# Designing a minibinder against a bacterial pyridoxamine 5'-phosphate oxidase family protein

The starting design was a helical minibinder of 73 residues, lying with its first helix across the surface of a bacterial protein from the pyridoxamine 5'-phosphate oxidase family.

Target sequence: MEVTTFSDMQAEFLVRVNQAVYCNMATVDRHNRPRSRVMHPVWEGSTGWVISWPETPKFRHLAHNPQVSLAYLADPYKPVYVDATAEWLTDRAEQMRVWDYYKTVPPPMGFDPEPHYGSIDHHHFGLLRLIPWRIELYTLNGESVIWRQTSG

Starting binder sequence: MRFSDFSPSEQDILRALAHQNLDELLQEDPEEILRSNASDPSFPEEARRVYRRLYREYRKNGLEELVRRFFRQ

In silico complex, binder last:
């Protein structure tokens, strides 16, 4: 079943991602090979946030190709698949807003970045924004729900 | 040393490092990254202590065991 509005899937999406916590994020390296790692996105509506280091291999992959695929596989009968564009944000106002937002998200999804970094000005601080263009709530032996961002 | 041997505030720092994929970064050069962060004055003292302890554990047991003990809890 395909829904036209994210709010029609949002409650179930949040239940599944909050229960799973961990996802695998696939990126494409400069040789067009898939690479992956465990991620902990914090979700604000349909937007995913990740505080992470710009020095990681995924930064170099995203500079080459911003497309990512996320898979939440904790429940093999009810996985979540997210296809998204990922962007390292340098906008200071949005960085400050998300820094404060991250503190409001309870563990295990969120964390307070200040004990590690000291301040948002730390040279290893980075912010990744995930903008989904397709989310699938898959249900084995049942009806899956798909949302797509409208082109436009 | 085990994850439970860290203080509660140090455990919070370790969880933050896992969320930020320090283990992915360590695959590239674990010794240089841990040593440099452990002596980087831009980090708070408690974060530097965590890095020093991780560096000591890395030297003793290697990267695979470090990741298993401290990033997969």
């Amino acid at each position: 079943m395909e829904v036209t509005t994210f709010s029609d899937m949002q409650a179930e999406f949040l239940v599944r991602v909050n229960q799973a916590v961990y996802c695998n994020m696939a990126t494409v390296d400069r040789h067009n090979r898939p690479r992956s790692r465990v991620m902990h996105p914090v979700w604000e509506g349909s937007t995913g946030w990740v505080i992470s280091w710009p020095e990681t291999p995924k930064f170099r992959h995203l500079a080459h190709n911003p497309q990512v695929s996320l898979a939440y596989l904790a429940d093999p009968y009810k996985p979540v698949y997210v296809d998204a564009t990922a962007e390292w944000l340098t906008d200071r106002a949005e960085q400050m807003r998300v820094w404060d937002y991250y503190k409001t998200v309870p563990p295990p999804m969120g964390f307070d970045p200040e004990p590690h970094y000291g301040s948002i000005d730390h040279h290893h601080f980075g912010l990744l924004r995930l903008i989904p263009w397709r989310i699938e709530l898959y249900t084995l032996n049942g009806e899956s729900v798909i949302w797509r961002q409208t082109s436009g | 040393m085990r994850f439970s041997d860290f203080s509660p505030s140090e455990q919070d720092i370790l969880r933050a490092l896992a969320h930020q994929n320090l283990d992915e970064l360590l695959q590239e050069d674990p010794e240089e990254i841990l040593r440099s962060n452990a002596s980087d004055p831009s980090f708070p003292e408690e974060a530097r202590r965590v890095y020093r302890r991780l560096y000591r554990e890395y030297r003793k047991n290697g990267l695979e065991e470090l990741v298993r003990r401290f990033f997969r809890q």

Every structure and outcome here was computed by a model, and none was measured in an experiment.

Along helix 1, the binder's H19 and Q20 reached toward the target's H40, W53, F111 and Y117, while the far end of the helix met the target's W53 to R60 stretch. A binder loop ran past the target's H122 to H124. Side chains from helix 1, this loop and helix 3 gathered around the target's H116.

Each round mutated the working design, meaning the best one so far, and was judged against it.

## Helix 1 and its neighbours on helix 3

Round 1 tested L25F. One would expect this variant to bind the target far more weakly than the working design. The binder's leucine had rested against the target's W53, E55 and T56, but with phenylalanine the model could not place the binder reliably. A broad, rigid ring may not have fitted the space that leucine filled. The mutation was dropped.

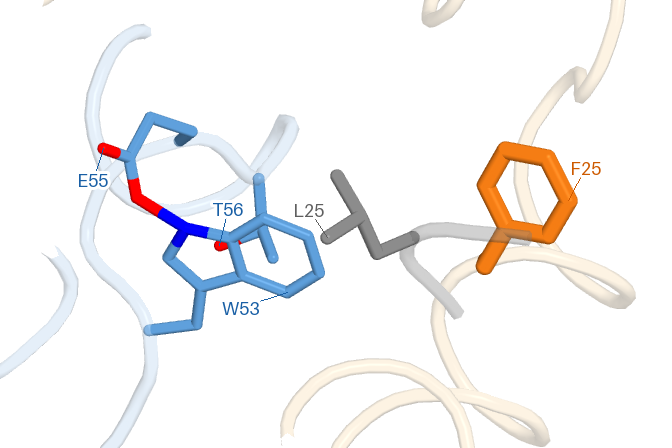
L25F beside the target's W53, E55 and T56, with the old side chain in gray, the new one in orange and target residues in blue. These views use one predicted model apiece and draw its polar contacts as dashes; the discussion ignores those that don't recur across predictions.

Round 2 combined L17F and Q20N. The predicted affinity of the pair trailed that of the working design by a wide margin. The binder's L17 had touched the target's H116, and Q20 had lain among the target's I51, S52, W53, F111 and Y117, with hydrogen bonds to S52, H116 and Y117. No dependable pose remained. Asparagine keeps the amide but shortens its reach, and phenylalanine adds bulk, so either could have been responsible. Neither was kept.

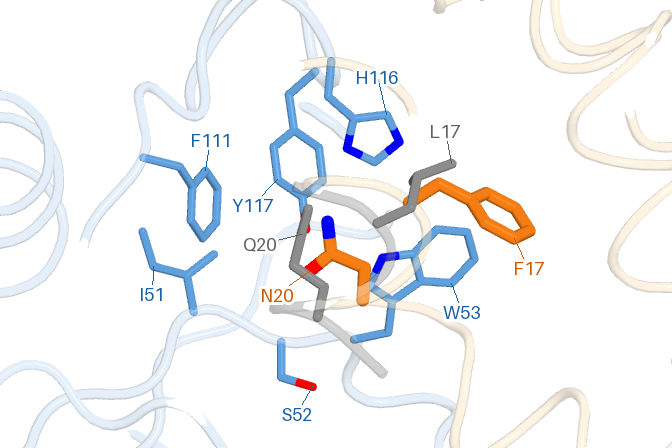
Q20N and L17F, laid onto the earlier pose, with the target's I51, S52, W53, F111, H116 and Y117.

Round 3 made A47S on helix 3. The model's output was severely impaired binding. The binder's alanine had sat against the target's H116, and the serine variant had no trustworthy placement. Serine adds only a hydroxyl, which suggests that this spot had little tolerance for extra size or polarity. Alanine stayed.

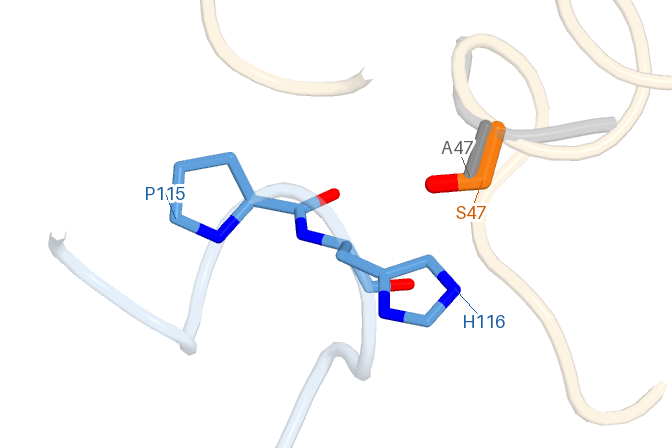
A47S, laid onto the earlier pose, near the target's P115 and H116.

Round 4 paired Q20L with A47M. Much weaker binding would be expected of this variant, for which the model settled on no pose. Leucine could not supply the side-chain hydrogen bonds that the binder's Q20 had made to the target's H116 and Y117. Methionine put a long chain where only a methyl group had met H116. The two effects could not be separated, and both mutations were discarded.

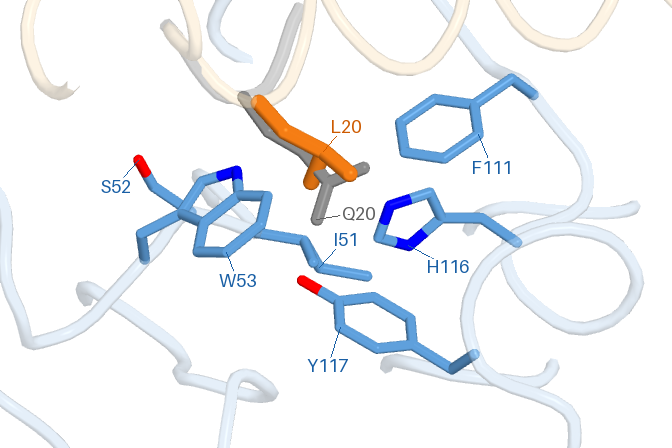
Q20L among the target's I51, S52, W53, F111, H116 and Y117.

Round 5 tried L25M. Its predicted affinity fell far below the working design's. Methionine is hydrophobic and close to leucine in size, yet no reliable pose replaced the old packing on the target's W53, E55 and T56. Taken with L25F, this suggested that leucine's branched shape mattered as well as its hydrophobicity. Leucine was retained.

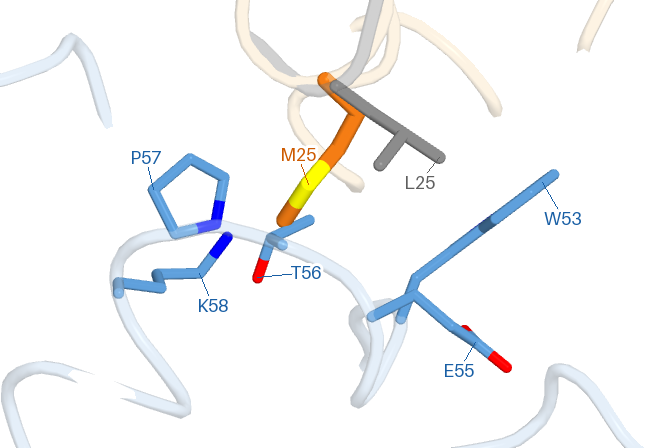
L25M, laid onto the earlier pose, with the target's W53 and E55 to K58.

## The loops and the histidine patch

Round 6 introduced E28F and A47R. The model reported a large loss of binding and left the binder's position uncertain. The binder's E28 had leaned on the target's P57 and formed a salt bridge with the target's R60, which phenylalanine cannot do. Arginine brought length and charge to the alanine site beside the target's H116. Either change might have sufficed, and neither went forward.

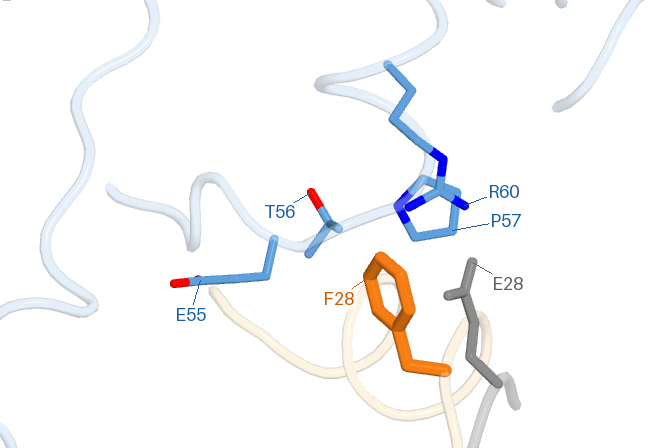
E28F, laid onto the earlier pose, with the target's E55, T56, P57 and R60.

Round 7 made L22G and F43T. One would expect the result to hold the target much less tightly. The binder's L22 had contacted the target's W53, and F43 had nestled among the target's H116, H122 and H124. The variant gave no convincing complex. Both mutations removed hydrophobic surface, and glycine also tends to loosen a helix, so the cause remained ambiguous. The pair was set aside.

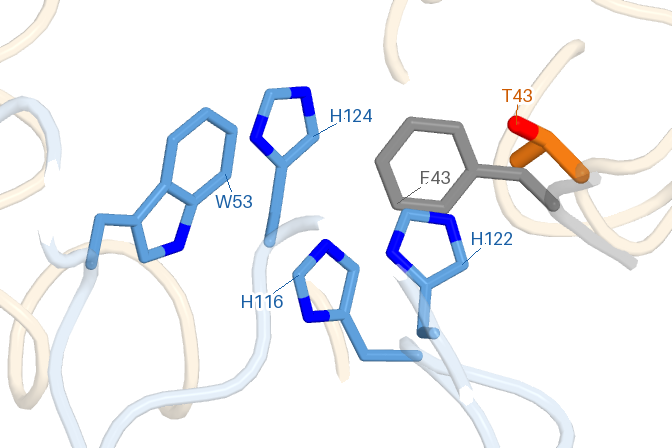
F43T, laid onto the earlier pose, with the target's W53, H116, H122 and H124.

Round 8 tested P44R alone. The computed affinity lagged far behind that of the working design. The binder's proline had fitted against the target's H116, Y117 and G118, whereas the arginine variant could not be docked with confidence. Proline probably offered both a compact contact and a stiff loop, and a flexible, charged side chain would offer neither. Proline stayed.

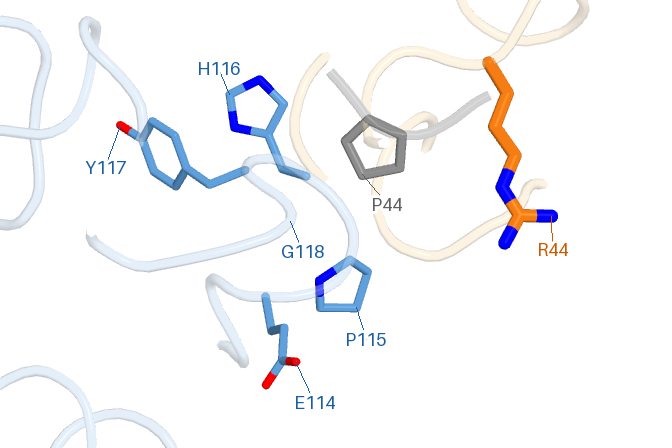
P44R next to the target's E114 to G118.

Round 9 brought in L17Y and F43Y. The model returned sharply reduced binding, with no firm pose. Both original binder residues had touched the target's H116, and F43 had also reached H122 and H124. Tyrosine enlarged position 17 and added a hydroxyl at each site, possibly crowding the histidines, though neither mutation was tested alone. Both were dropped.

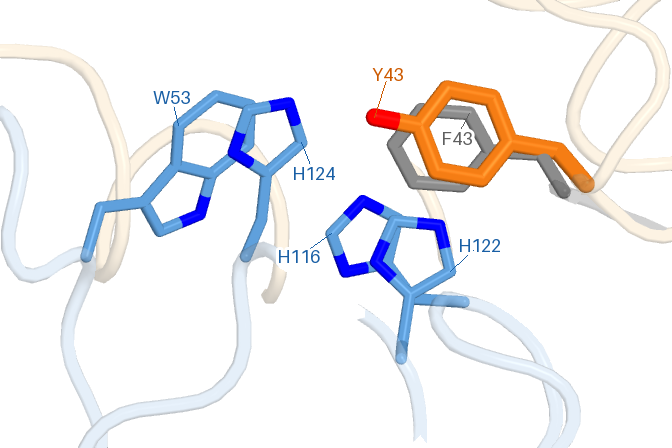
F43Y, laid onto the earlier pose, with the target's W53, H116, H122 and H124.

Round 10 combined E28A and D40Y. This variant would be expected to bind far less well than the working design, and its placement was unresolved. The binder's E28 had paired with the target's R60 and touched P57, while the binder's D40 had hydrogen-bonded to the target's H123. Removing both carboxylates may have loosened these loop contacts, but the share of each was unknown. The starting sequence remained the working design.

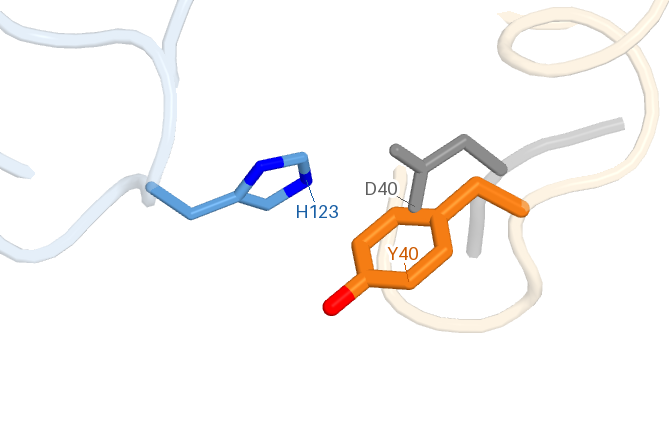
D40Y, laid onto the earlier pose, beside the target's H123.

## Position 24 and the C-terminal tail

Round 11 tested E24M. Its predicted affinity roughly equalled that of the working design. The binder's glutamate had formed salt bridges with the target's R37 and K58 and touched P57, whereas methionine lay against T56 in a shifted pose. The binder's S9 and D12 picked up the target's P115 and F111, although D12 also approached the like-charged target residue D112. Meanwhile, the binder's L17 lost its contact with the target's H116, and Q20 lost F111 and its hydrogen bond to H116. Gains and losses apparently balanced, and the mutation was not adopted.

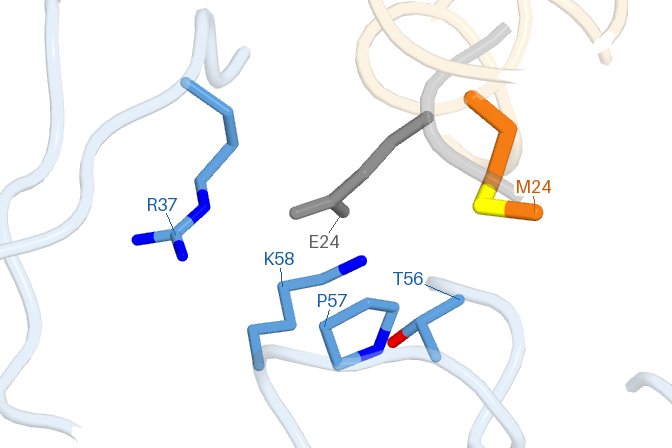
E24M with the target's R37, T56, P57 and K58.

Round 12 made R72F near the binder's C-terminus. The model indicated improved binding. Arginine had made no lasting contact, but phenylalanine settled against the target's Y22, plausibly adding an aromatic anchor. The pose shifted, and the binder's S9 and D12 made the same new approaches as in round 11. The binder's Q20 stopped packing against the target's Y117, N21 lost its hydrogen bond to the target's V38 backbone, and L22 left the target's W53. R72F joined the working design.

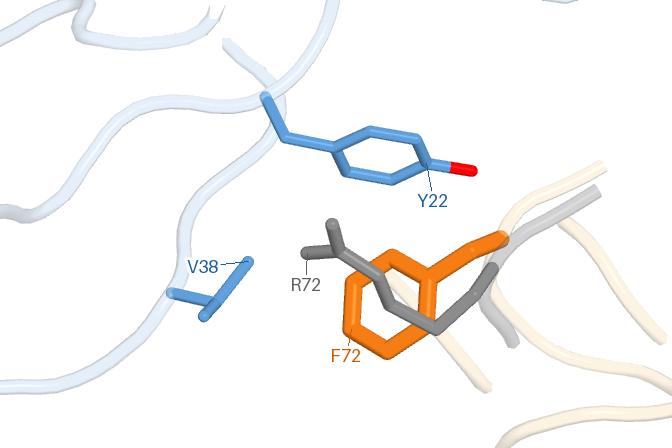
R72F with the target's Y22 and V38, the old binder laid onto the new pose.

## The side chains around the target's H116

Round 13 tried A47K. One would expect it to bind much more weakly than the updated working design. The binder's alanine still touched the target's H116, and with lysine no credible pose emerged. As with serine, methionine and arginine, the replacement was larger than alanine, consistent with a tight space. It was discarded.

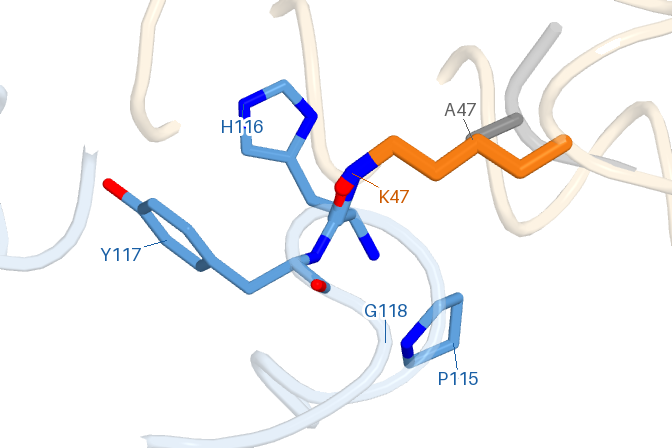
A47K beside the target's P115, H116, Y117 and G118.

Round 14 paired L17I with K60R. The predicted affinity exceeded that of the working design. The binder's L17 had by then no steady contact, and isoleucine only grazed the target's H116. Binder position 60 stayed clear of the target as either lysine or arginine. Elsewhere, the binder's H19 gained packing and a hydrogen bond with the target's Y102. That may have helped, but the mutated residues' own contacts explained little, and neither could be credited alone. Both were carried forward.

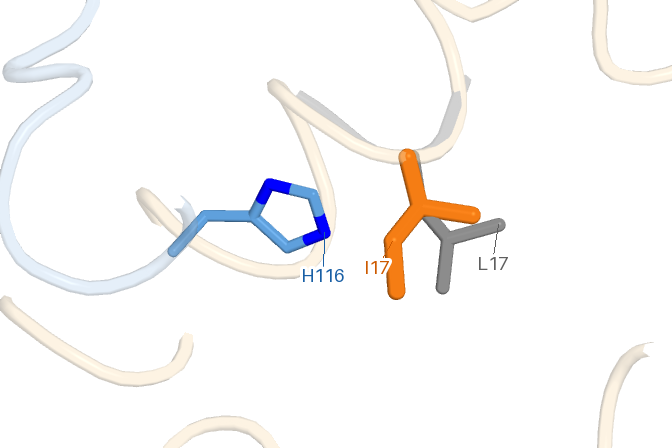
L17I near the target's H116.

## The far end of helix 1

Round 15 tested E24L. The model's verdict was stronger binding. In the working design, the binder's glutamate no longer made its original salt bridges and merely brushed the target's T56. Leucine packed against that threonine, and the binder's L22, D23 and L26 gained contacts with the target's Y22, M39 and V38, respectively. Methionine had also reached T56 in round 11 without a net gain, so the benefit may have depended on leucine's shape or on the intervening mutations. E24L was kept.

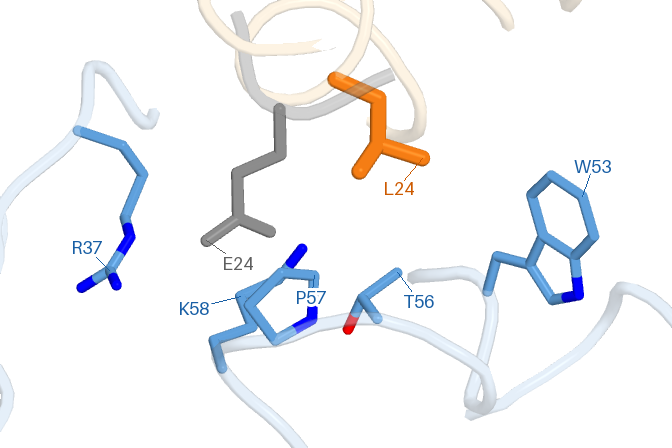
E24L with the target's R37, W53, T56, P57 and K58.

Round 16 made L26E. This variant would be expected to bind more weakly than the working design. The binder's leucine had rested on the target's V38, while glutamate found no stable partner. The binder's H19 also lost its packing on the target's V50 and I51 and its hydrogen bond to the I51 backbone. A charge facing valine probably removed a hydrophobic support and disturbed the seating of the helix. Leucine stayed.

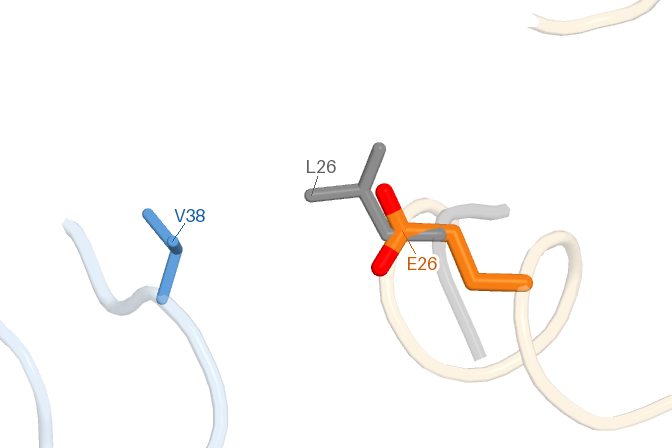
L26E opposite the target's V38.

## The interface as a whole

The best design came from round 15 and carried L17I, E24L, K60R and R72F. It was predicted to bind far better than the starting design, with a confidently modelled interface.

Final binder sequence: MRFSDFSPSEQDILRAIAHQNLDLLLQEDPEEILRSNASDPSFPEEARRVYRRLYREYRRNGLEELVRRFFFQ

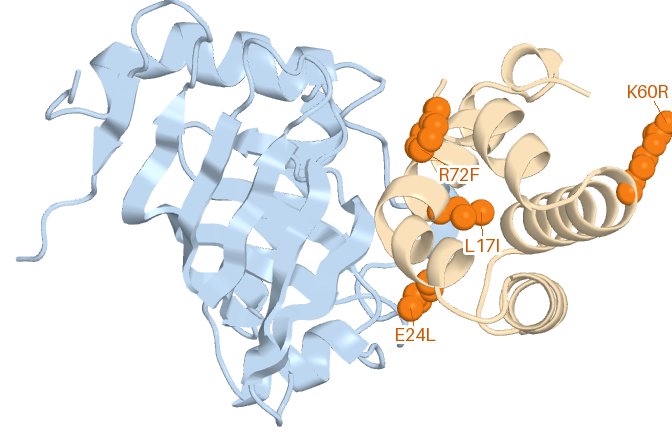
The whole final complex, with the target in pale blue, the binder in pale orange and side chains that differ from the start as orange spheres.

The predictions favored a close fit around the target's H116, supplied by the binder's I13, I17, F43, P44, A47 and Y51. Alanine at 47, proline at 44 and leucine at 25 had the clearest support, since single substitutions there caused large predicted losses. The binder's H19 and Q20 provided hydrogen bonds, to the target's H40 and Y102 and to its Y117, respectively, although neither was tested alone.

Toward the edges, the predictions favored hydrophobic binder side chains: leucine at 24 against the target's T56, leucine at 26 against its V38, and phenylalanine at 72 against its Y22. They argued against anything larger than alanine at 47, a long charged residue at 44, phenylalanine or methionine at 25 and an acid at 26. Less certainly, because the evidence came from paired mutations, they also discouraged aromatic rings at 17 and replacement of the binder's Q20, E28 or F43.